Reading an antibody interface with a Streptomyces SH3 domain-containing protein

A tyrosine, the second of an adjacent pair near the end of the chain, marks the site that this antibody Fv approaches on its target, an SH3 domain-containing protein from Streptomyces.

Target sequence: MGLAAAALLGGASVPAVAAPAASGASVLATCPDNNWYIADGRTGSSTTNGVNIRSGPSTGCTALGQAQASHNLRYDCYKYDSGYTWTHVLDRTTGISGWIRDDLLTDGGAYYLC

Starting design: VH: EVQLVESGGGLVQPGGSLKLSCAASGFTFSDYDMNWVRQAPGKGLEWVARIYDSLFNYDTYYADSVKDRFTISRDDSKNTAYLQMNNLKTEDTAVYYCARLGVRKDQPEDYWGQGTLVTVSS VL: QTVVTQEPSLTVSPGGTVTLTCGSSTGAITGGYGANWVQQKPGQAPRGLIGSTNKLLSGTPARFSGSLLGGKAALTLSGVQPEDEAEYYCLLEDRLVIVFGGGTKLTVL

This is the structural model for those sequences.
Amino acid sequence: MGLAAAALLGGASVPAVAAPAASGASVLATCPDNNWYIADGRTGSSTTNGVNIRSGPSTGCTALGQAQASHNLRYDCYKYDSGYTWTHVLDRTTGISGWIRDDLLTDGGAYYLC
Amino acid sequence: EVQLVESGGGLVQPGGSLKLSCAASGFTFSDYDMNWVRQAPGKGLEWVARIYDSLFNYDTYYADSVKDRFTISRDDSKNTAYLQMNNLKTEDTAVYYCARLGVRKDQPEDYWGQGTLVTVSS
Amino acid sequence: QTVVTQEPSLTVSPGGTVTLTCGSSTGAITGGYGANWVQQKPGQAPRGLIGSTNKLLSGTPARFSGSLLGGKAALTLSGVQPEDEAEYYCLLEDRLVIVFGGGTKLTVL
């Protein structure tokens, strides 16, 4: 499973990238990150095809599969990492679950923190 | 202008009950989670309870110190949140604030009422 | 149960710079956790200053900024004014429960 470059920013009306400054000191993301729960429960979609669903909320985490724009994604909760917010999703079309960066979701992802 | 106005505070004996109200205006009340936060005399802020909006089925959550004694509720047709407080103890003495806390990712603004005093005393 | 820790008090001269910190008992506050900052002046209701770690709320002076530093949330005041003398609370959300810090009393001398 390669790191496919996700298409850049969708026209999300909910802020997908309201991130802290990129230069802040941060703790590395956990890969895999299994510390999530269903706080939101809404569904949405990716901005483009080929959006990686990752094992943790970081581009350094392994891609477990991909969302296509037509897929139905259940949103669980979000985390911050490296200046971005990431939503844990269940891809209800494929059964794959994991983390997608919020700027790759058409509505900006989950509302509630994990 | 967002406004939150608490009422229903007063003096009550231990074991008694009170119901607080929070009248909201200046925003679409039904779109927001609501919270109660209290402050004992000379002490810091303590979160008490939250209630989600209808999008999240009005789910409720409570601080351990008040669980099973306090009930948060809302009536969206009246733009009002409530806190039913039962079996009150002296340590429940505080100013009670109604707040729209900016803890949802898409709603970062905080708004606070002026507070209502609850005194639990023999 | 999560405990949120802040300095009990800090002193700064007018025009100076001060940083208040906010730590969680559950571990480092990473980029994955939003922190909010609230100001309370004596005899007044609390007022929101910063949401989502670093977003200045309406009416918050530009001398306030929020960040993450060394696993803690931080509130920095640059060019402190006498009216900034207040108590400052941070709050964190942990599993839908909201936890306030103990508050920092900022004295401007």

All structures and binding effects here are computed, not measured. Residues are numbered sequentially along each chain, not by an antibody scheme.

In the starting model, the heavy-chain loops gather around that tyrosine, target Y112, and its neighbour Y111, while the light chain reaches target residues including N35, Y37, Y80 and L113. Each mutant is made from the best design so far, called the incumbent, and compared with it.

Heavy-chain D33F, in CDR-H1, is predicted to lower binding. The aspartate hydrogen-bonds to target Y112, which a phenylalanine side chain cannot do. The mutant cannot be placed reliably on the target, so the lost bond is only a plausible cause. The starting design remains the incumbent.

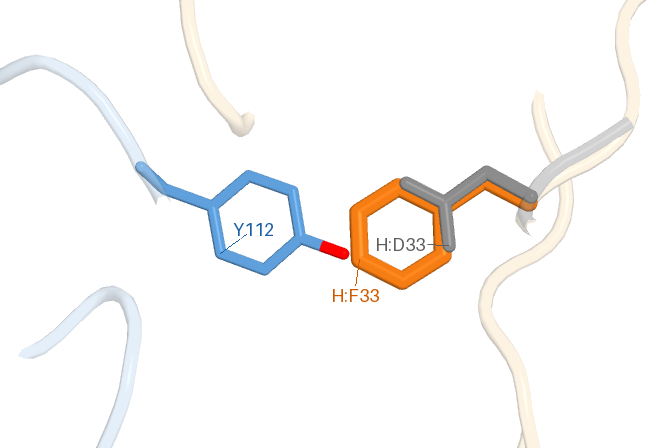
Heavy-chain D33F is laid onto the earlier pose beside target Y112, with the old side chain gray, the new one orange and the target blue. Dashes in these pictures mark polar contacts in a single prediction; only those that persist from model to model count as bonds in the text.

Next to the incumbent, the light-chain L96Q mutant is predicted to bind the target better. This CDR-L3 position rests against target Y37 as either leucine or the more polar glutamine, so its own contacts do not explain the gain. Elsewhere, heavy-chain F56 picks up a contact with target R42, which may contribute. L96Q is carried forward.

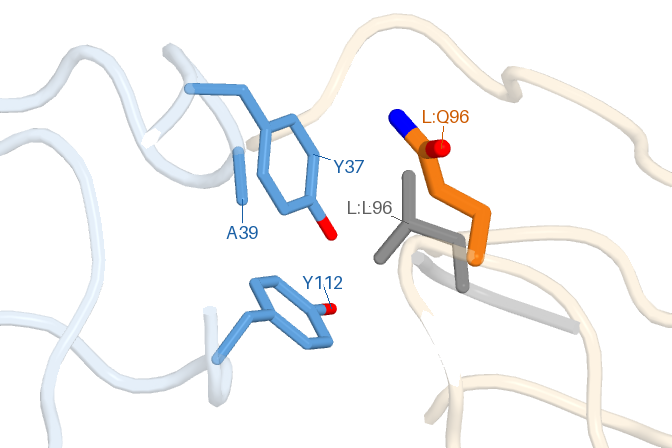
Light-chain L96Q is shown with target Y37, A39 and Y112.

For heavy-chain K105M, in CDR-H3, the prediction is much weaker binding than the incumbent's. The lysine lies against target Y78 and Y111, forms a salt bridge with target D102 and hydrogen-bonds to the target backbone at G108 and A110. Its own backbone pairs with that of Y111. Methionine has a similar reach but no charge or side-chain hydrogen-bond donor. That probably accounts for the loss, although the mutant has no dependable pose to inspect. Lysine stays.

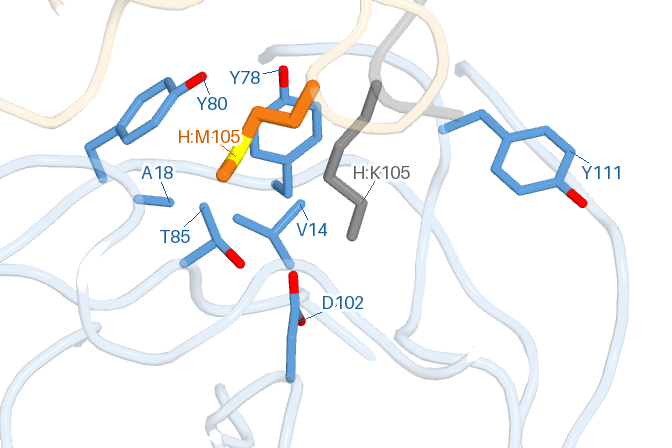
Heavy-chain K105M is laid onto the earlier pose among target residues including Y78, T85, D102 and Y111.

Light-chain D94H, in CDR-L3, raises predicted binding. The aspartate has no lasting contact with the target, and the histidine only grazes the terminal residue, target C114. The pose shifts, however, so that light-chain Y33 settles against target L113 and C114, and light-chain R95 pairs backbones with C114. The benefit may therefore come through the neighbours. D94H joins the incumbent.

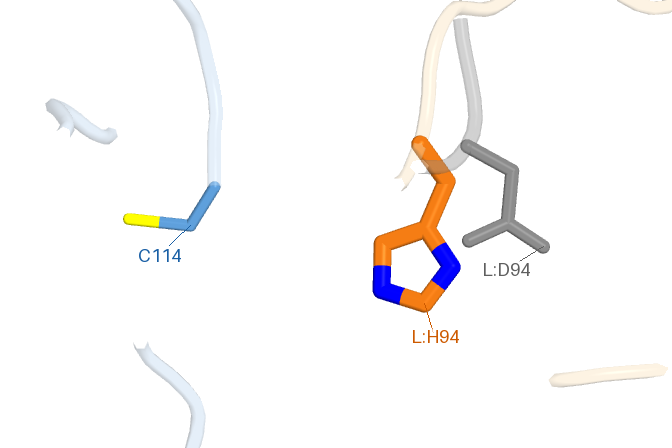
Light-chain D94H is shown with target C114.

Compared with the incumbent, the light-chain G32Y mutant is expected to bind worse. This CDR-L1 glycine makes a backbone-to-backbone hydrogen bond with target Y80. Tyrosine instead reaches target A29, P57 and K79 and bonds to the backbone of target T30. The pose moves, and although heavy-chain L55 meets target R42, light-chain Y33 and R95 lose their hold on target C114. The new contacts seem not to repay those they displace, and glycine is kept.

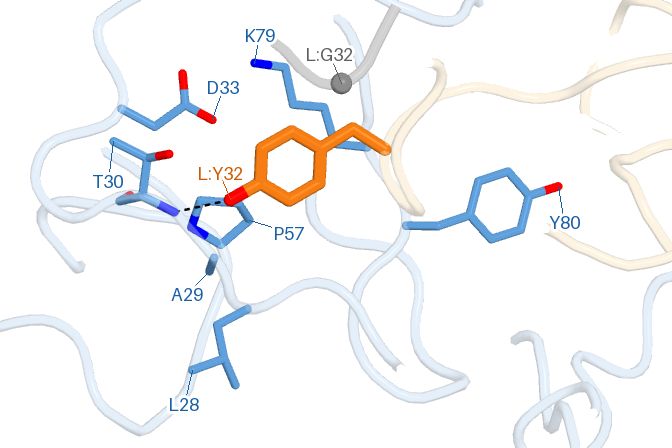
Light-chain G32Y is shown with target residues including A29, T30, P57, K79 and Y80.

With heavy-chain R104I, computed binding falls far below the incumbent's. The CDR-H3 arginine lies against target Y111 and Y112 and hydrogen-bonds to the latter. Its long chain and flat, polar tip suit tyrosine rings, whereas short, branched isoleucine probably supplies neither the reach nor the bond. The mutant's placement is too uncertain to confirm this. Arginine stays.

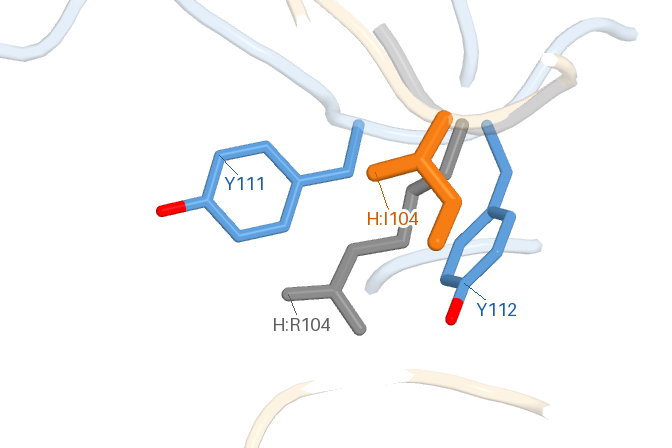
Heavy-chain R104I is laid onto the earlier pose beside target Y111 and Y112.

Heavy-chain Y52R, in CDR-H2, sharply lowers predicted binding. The original tyrosine sits against target Y112, which the arginine hardly reaches. In the shifted pose, heavy-chain D33 loses its bond to Y112, and heavy-chain F56 leaves target R42 and Y111. Light-chain G31 and S52 gain hydrogen bonds to target Y80, apparently too little to compensate. A positive charge here seems to unsettle the packing around Y112, and the substitution is dropped.

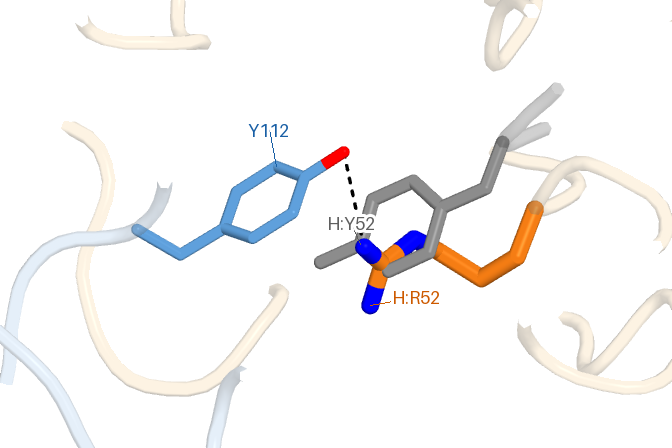
Heavy-chain Y52R is shown with target Y112.

Next to the incumbent, the light-chain H94V mutant is predicted to bind worse. Histidine's faint touch on target C114 gives way to no consistent contact. The pose shifts, heavy-chain L55 meets target R42, and the C114 contacts of light-chain Y33 and R95 disappear. Those contacts arrived with histidine, which supports the idea that it helps position its neighbours. Histidine is retained.

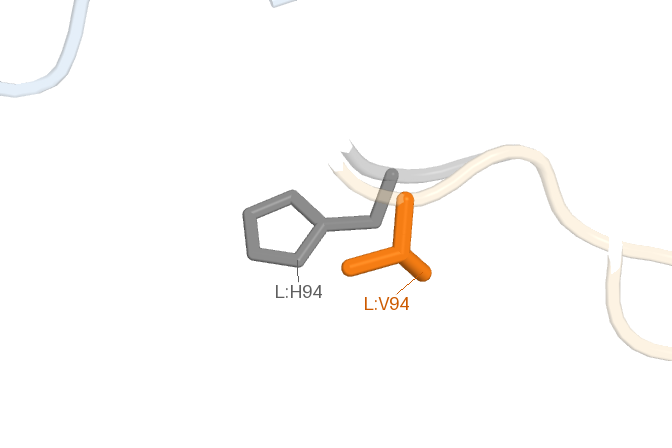
Light-chain H94V is shown with the old binder laid onto the new pose and no target residue close enough to draw.

For heavy-chain Y52L, the prediction is improved binding relative to the incumbent. Leucine rests against target Y112 as tyrosine did, and the pose adjusts so that light-chain Q96 trades target Y37 for Y112. Read alongside the arginine mutant, this suggests that the position calls for nonpolar packing and that a compact side chain fits better than a ring. Y52L is carried forward.

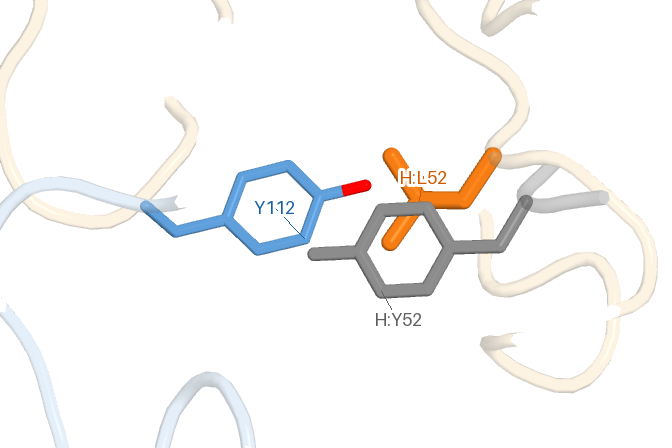
Heavy-chain Y52L is shown with target Y112.

Light-chain R95E, in CDR-L3, keeps predicted binding about steady. Arginine hydrogen-bonds to target N35 and leans on target Y37. Glutamate lacks the N35 bond but still meets Y37, with its backbone bonded to that of target C114. Since reversing the charge changes so little, a positive charge seems dispensable here. The incumbent keeps arginine.

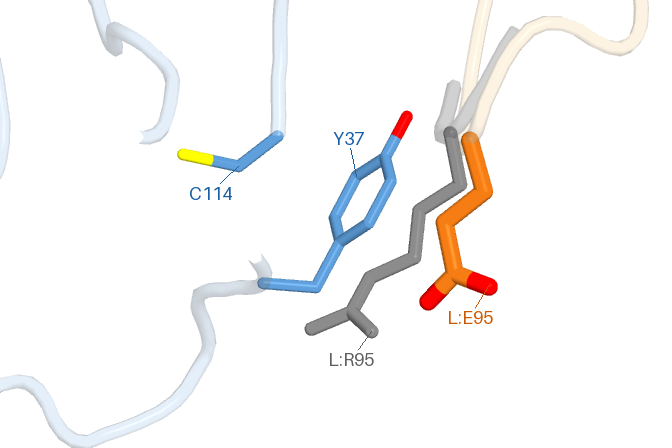
Light-chain R95E is shown with target Y37 and C114, the old binder laid onto the new pose.

Against the incumbent, the light-chain R95N mutant is expected to bind worse. Asparagine also touches target Y37 and lacks the bond to target N35, but it does not show glutamate's backbone bond to target C114. A new hydrogen bond from light-chain Y33 to target K79 does not rescue it. Length may matter more than charge, since arginine and glutamate both reach farther than asparagine. Arginine again stays.

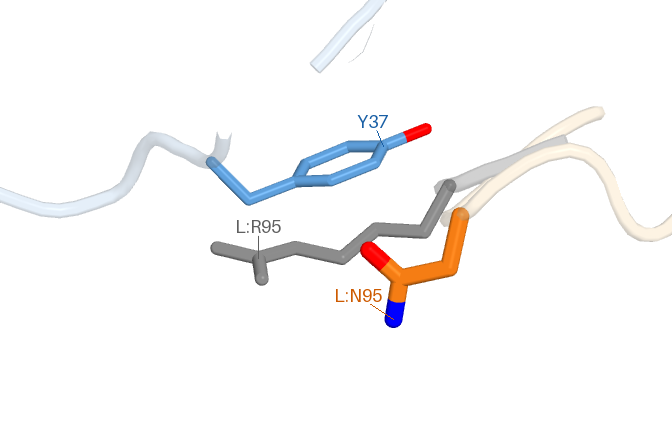
Light-chain R95N is shown with target Y37, the old binder laid onto the new pose.

With light-chain Y33W, in CDR-L1, computed binding is essentially unchanged from the incumbent's. In this comparison, tyrosine and tryptophan both merely brush target Y80 and L113, so the larger ring appears to find no extra surface to cover. Tyrosine is kept.

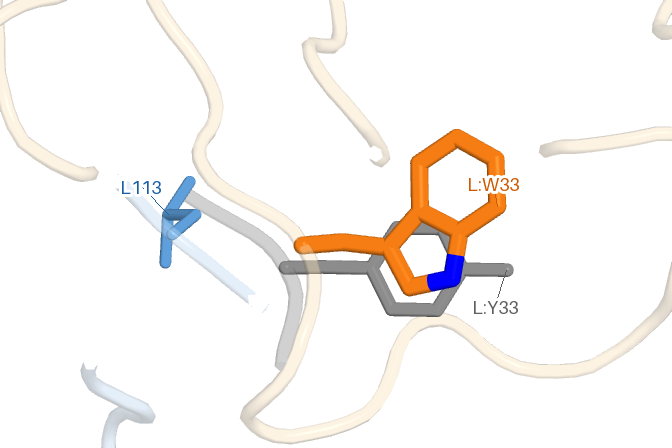
Light-chain Y33W is shown with target L113.

Light-chain H94Y raises predicted binding greatly. Where histidine only skims target C114, tyrosine hydrogen-bonds to target N35, and light-chain Y33 gains a bond to the C114 backbone. A reading that fits aspartate, valine, histidine and tyrosine alike is that a ring here helps seat the nearby loops, while tyrosine's extra length lets it reach a polar partner of its own. H94Y enters the incumbent.

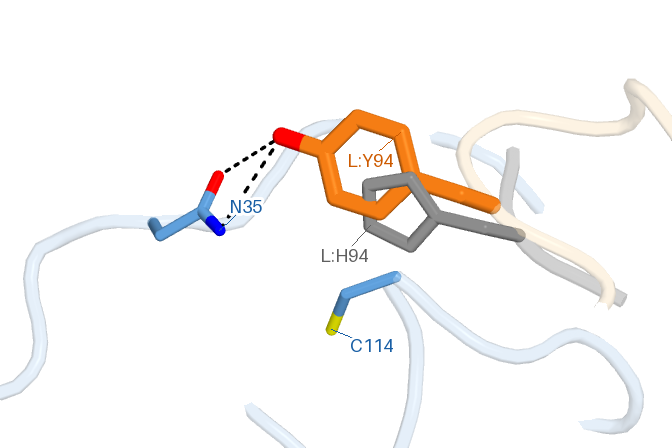
Light-chain H94Y is shown with target N35 and C114.

Next to the incumbent, the heavy-chain F56R mutant is predicted to bind far worse. This CDR-H2 phenylalanine spans target D40, R42, Y111 and Y112. Arginine retains only Y112, though it adds a hydrogen bond there. As the pose shifts, heavy-chain D33 and L52 lose Y112, while the light chain gains contacts with target Y80 and Y37. The acidic D40 might look inviting to an arginine, but R42 shares the patch, and a neutral ring apparently covers this mixed surface better. Phenylalanine stays.

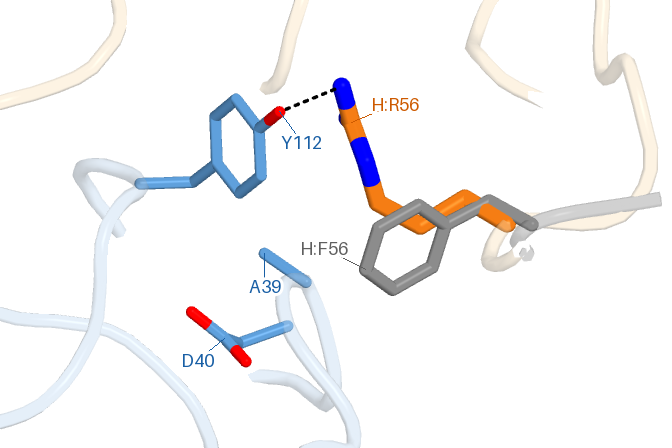
Heavy-chain F56R is shown with target A39, D40 and Y112, the old binder laid onto the new pose.

For light-chain G32V, the prediction is greatly weakened binding relative to the incumbent. Glycine's backbone bond to target Y80 is gone, and valine makes only glancing contact with target L113. In the altered pose, light-chain Y33 loses target N35, K79 and L113, although heavy-chain L55 gains target R42 and light-chain Y94 gains target C114. Both valine and tyrosine forfeit the Y80 bond, suggesting that this close approach depends on glycine's small size or backbone freedom. Glycine is kept.

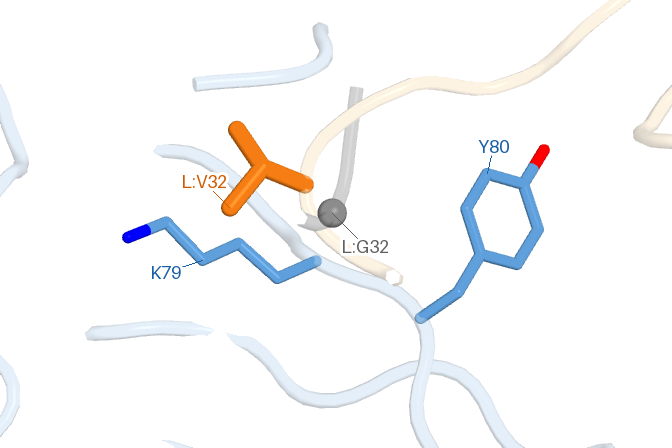
Light-chain G32V is shown with target K79 and Y80.

The best design overall is heavy-chain Y52L + light-chain D94Y + light-chain L96Q, with position 94 reached by way of histidine. It is predicted to bind far better than the starting design, and its interface is modelled with confidence.

Final design: VH: EVQLVESGGGLVQPGGSLKLSCAASGFTFSDYDMNWVRQAPGKGLEWVARILDSLFNYDTYYADSVKDRFTISRDDSKNTAYLQMNNLKTEDTAVYYCARLGVRKDQPEDYWGQGTLVTVSS VL: QTVVTQEPSLTVSPGGTVTLTCGSSTGAITGGYGANWVQQKPGQAPRGLIGSTNKLLSGTPARFSGSLLGGKAALTLSGVQPEDEAEYYCLLEYRQVIVFGGGTKLTVL

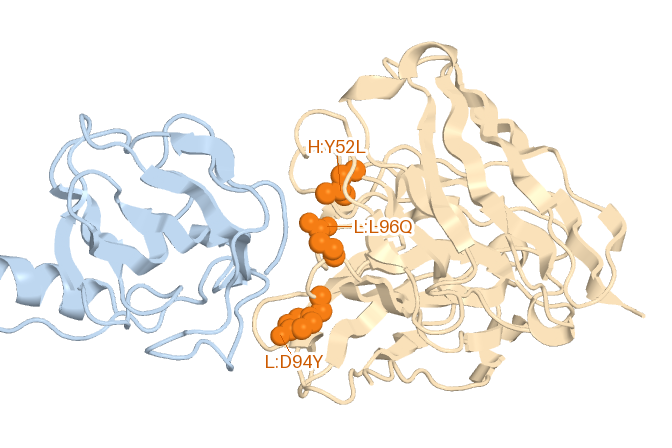
The final complex is shown with the target pale blue, the binder pale orange and the side chains that differ from the start as orange spheres.

The predictions favor a heavy chain that encloses target Y111 and Y112. That means a hydrogen-bonding aspartate at heavy-chain 33, a compact nonpolar leucine at 52, a phenylalanine ring at 56, an arginine along the tyrosines at 104, and a lysine at 105 to pair with target D102. They disfavor arginine at heavy-chain 52 or 56, and the nonpolar replacements tried at 33, 104 and 105.

On the light chain, the predictions favor glycine at 32 against the backbone of target Y80, tyrosine at 94 reaching target N35, and glutamine over leucine at 96. Light-chain 33 accepts tyrosine or tryptophan, and light-chain 95 accepts a long side chain of either charge. The choices to avoid on this chain are added bulk at 32, aspartate or valine at 94, and the shorter asparagine at 95.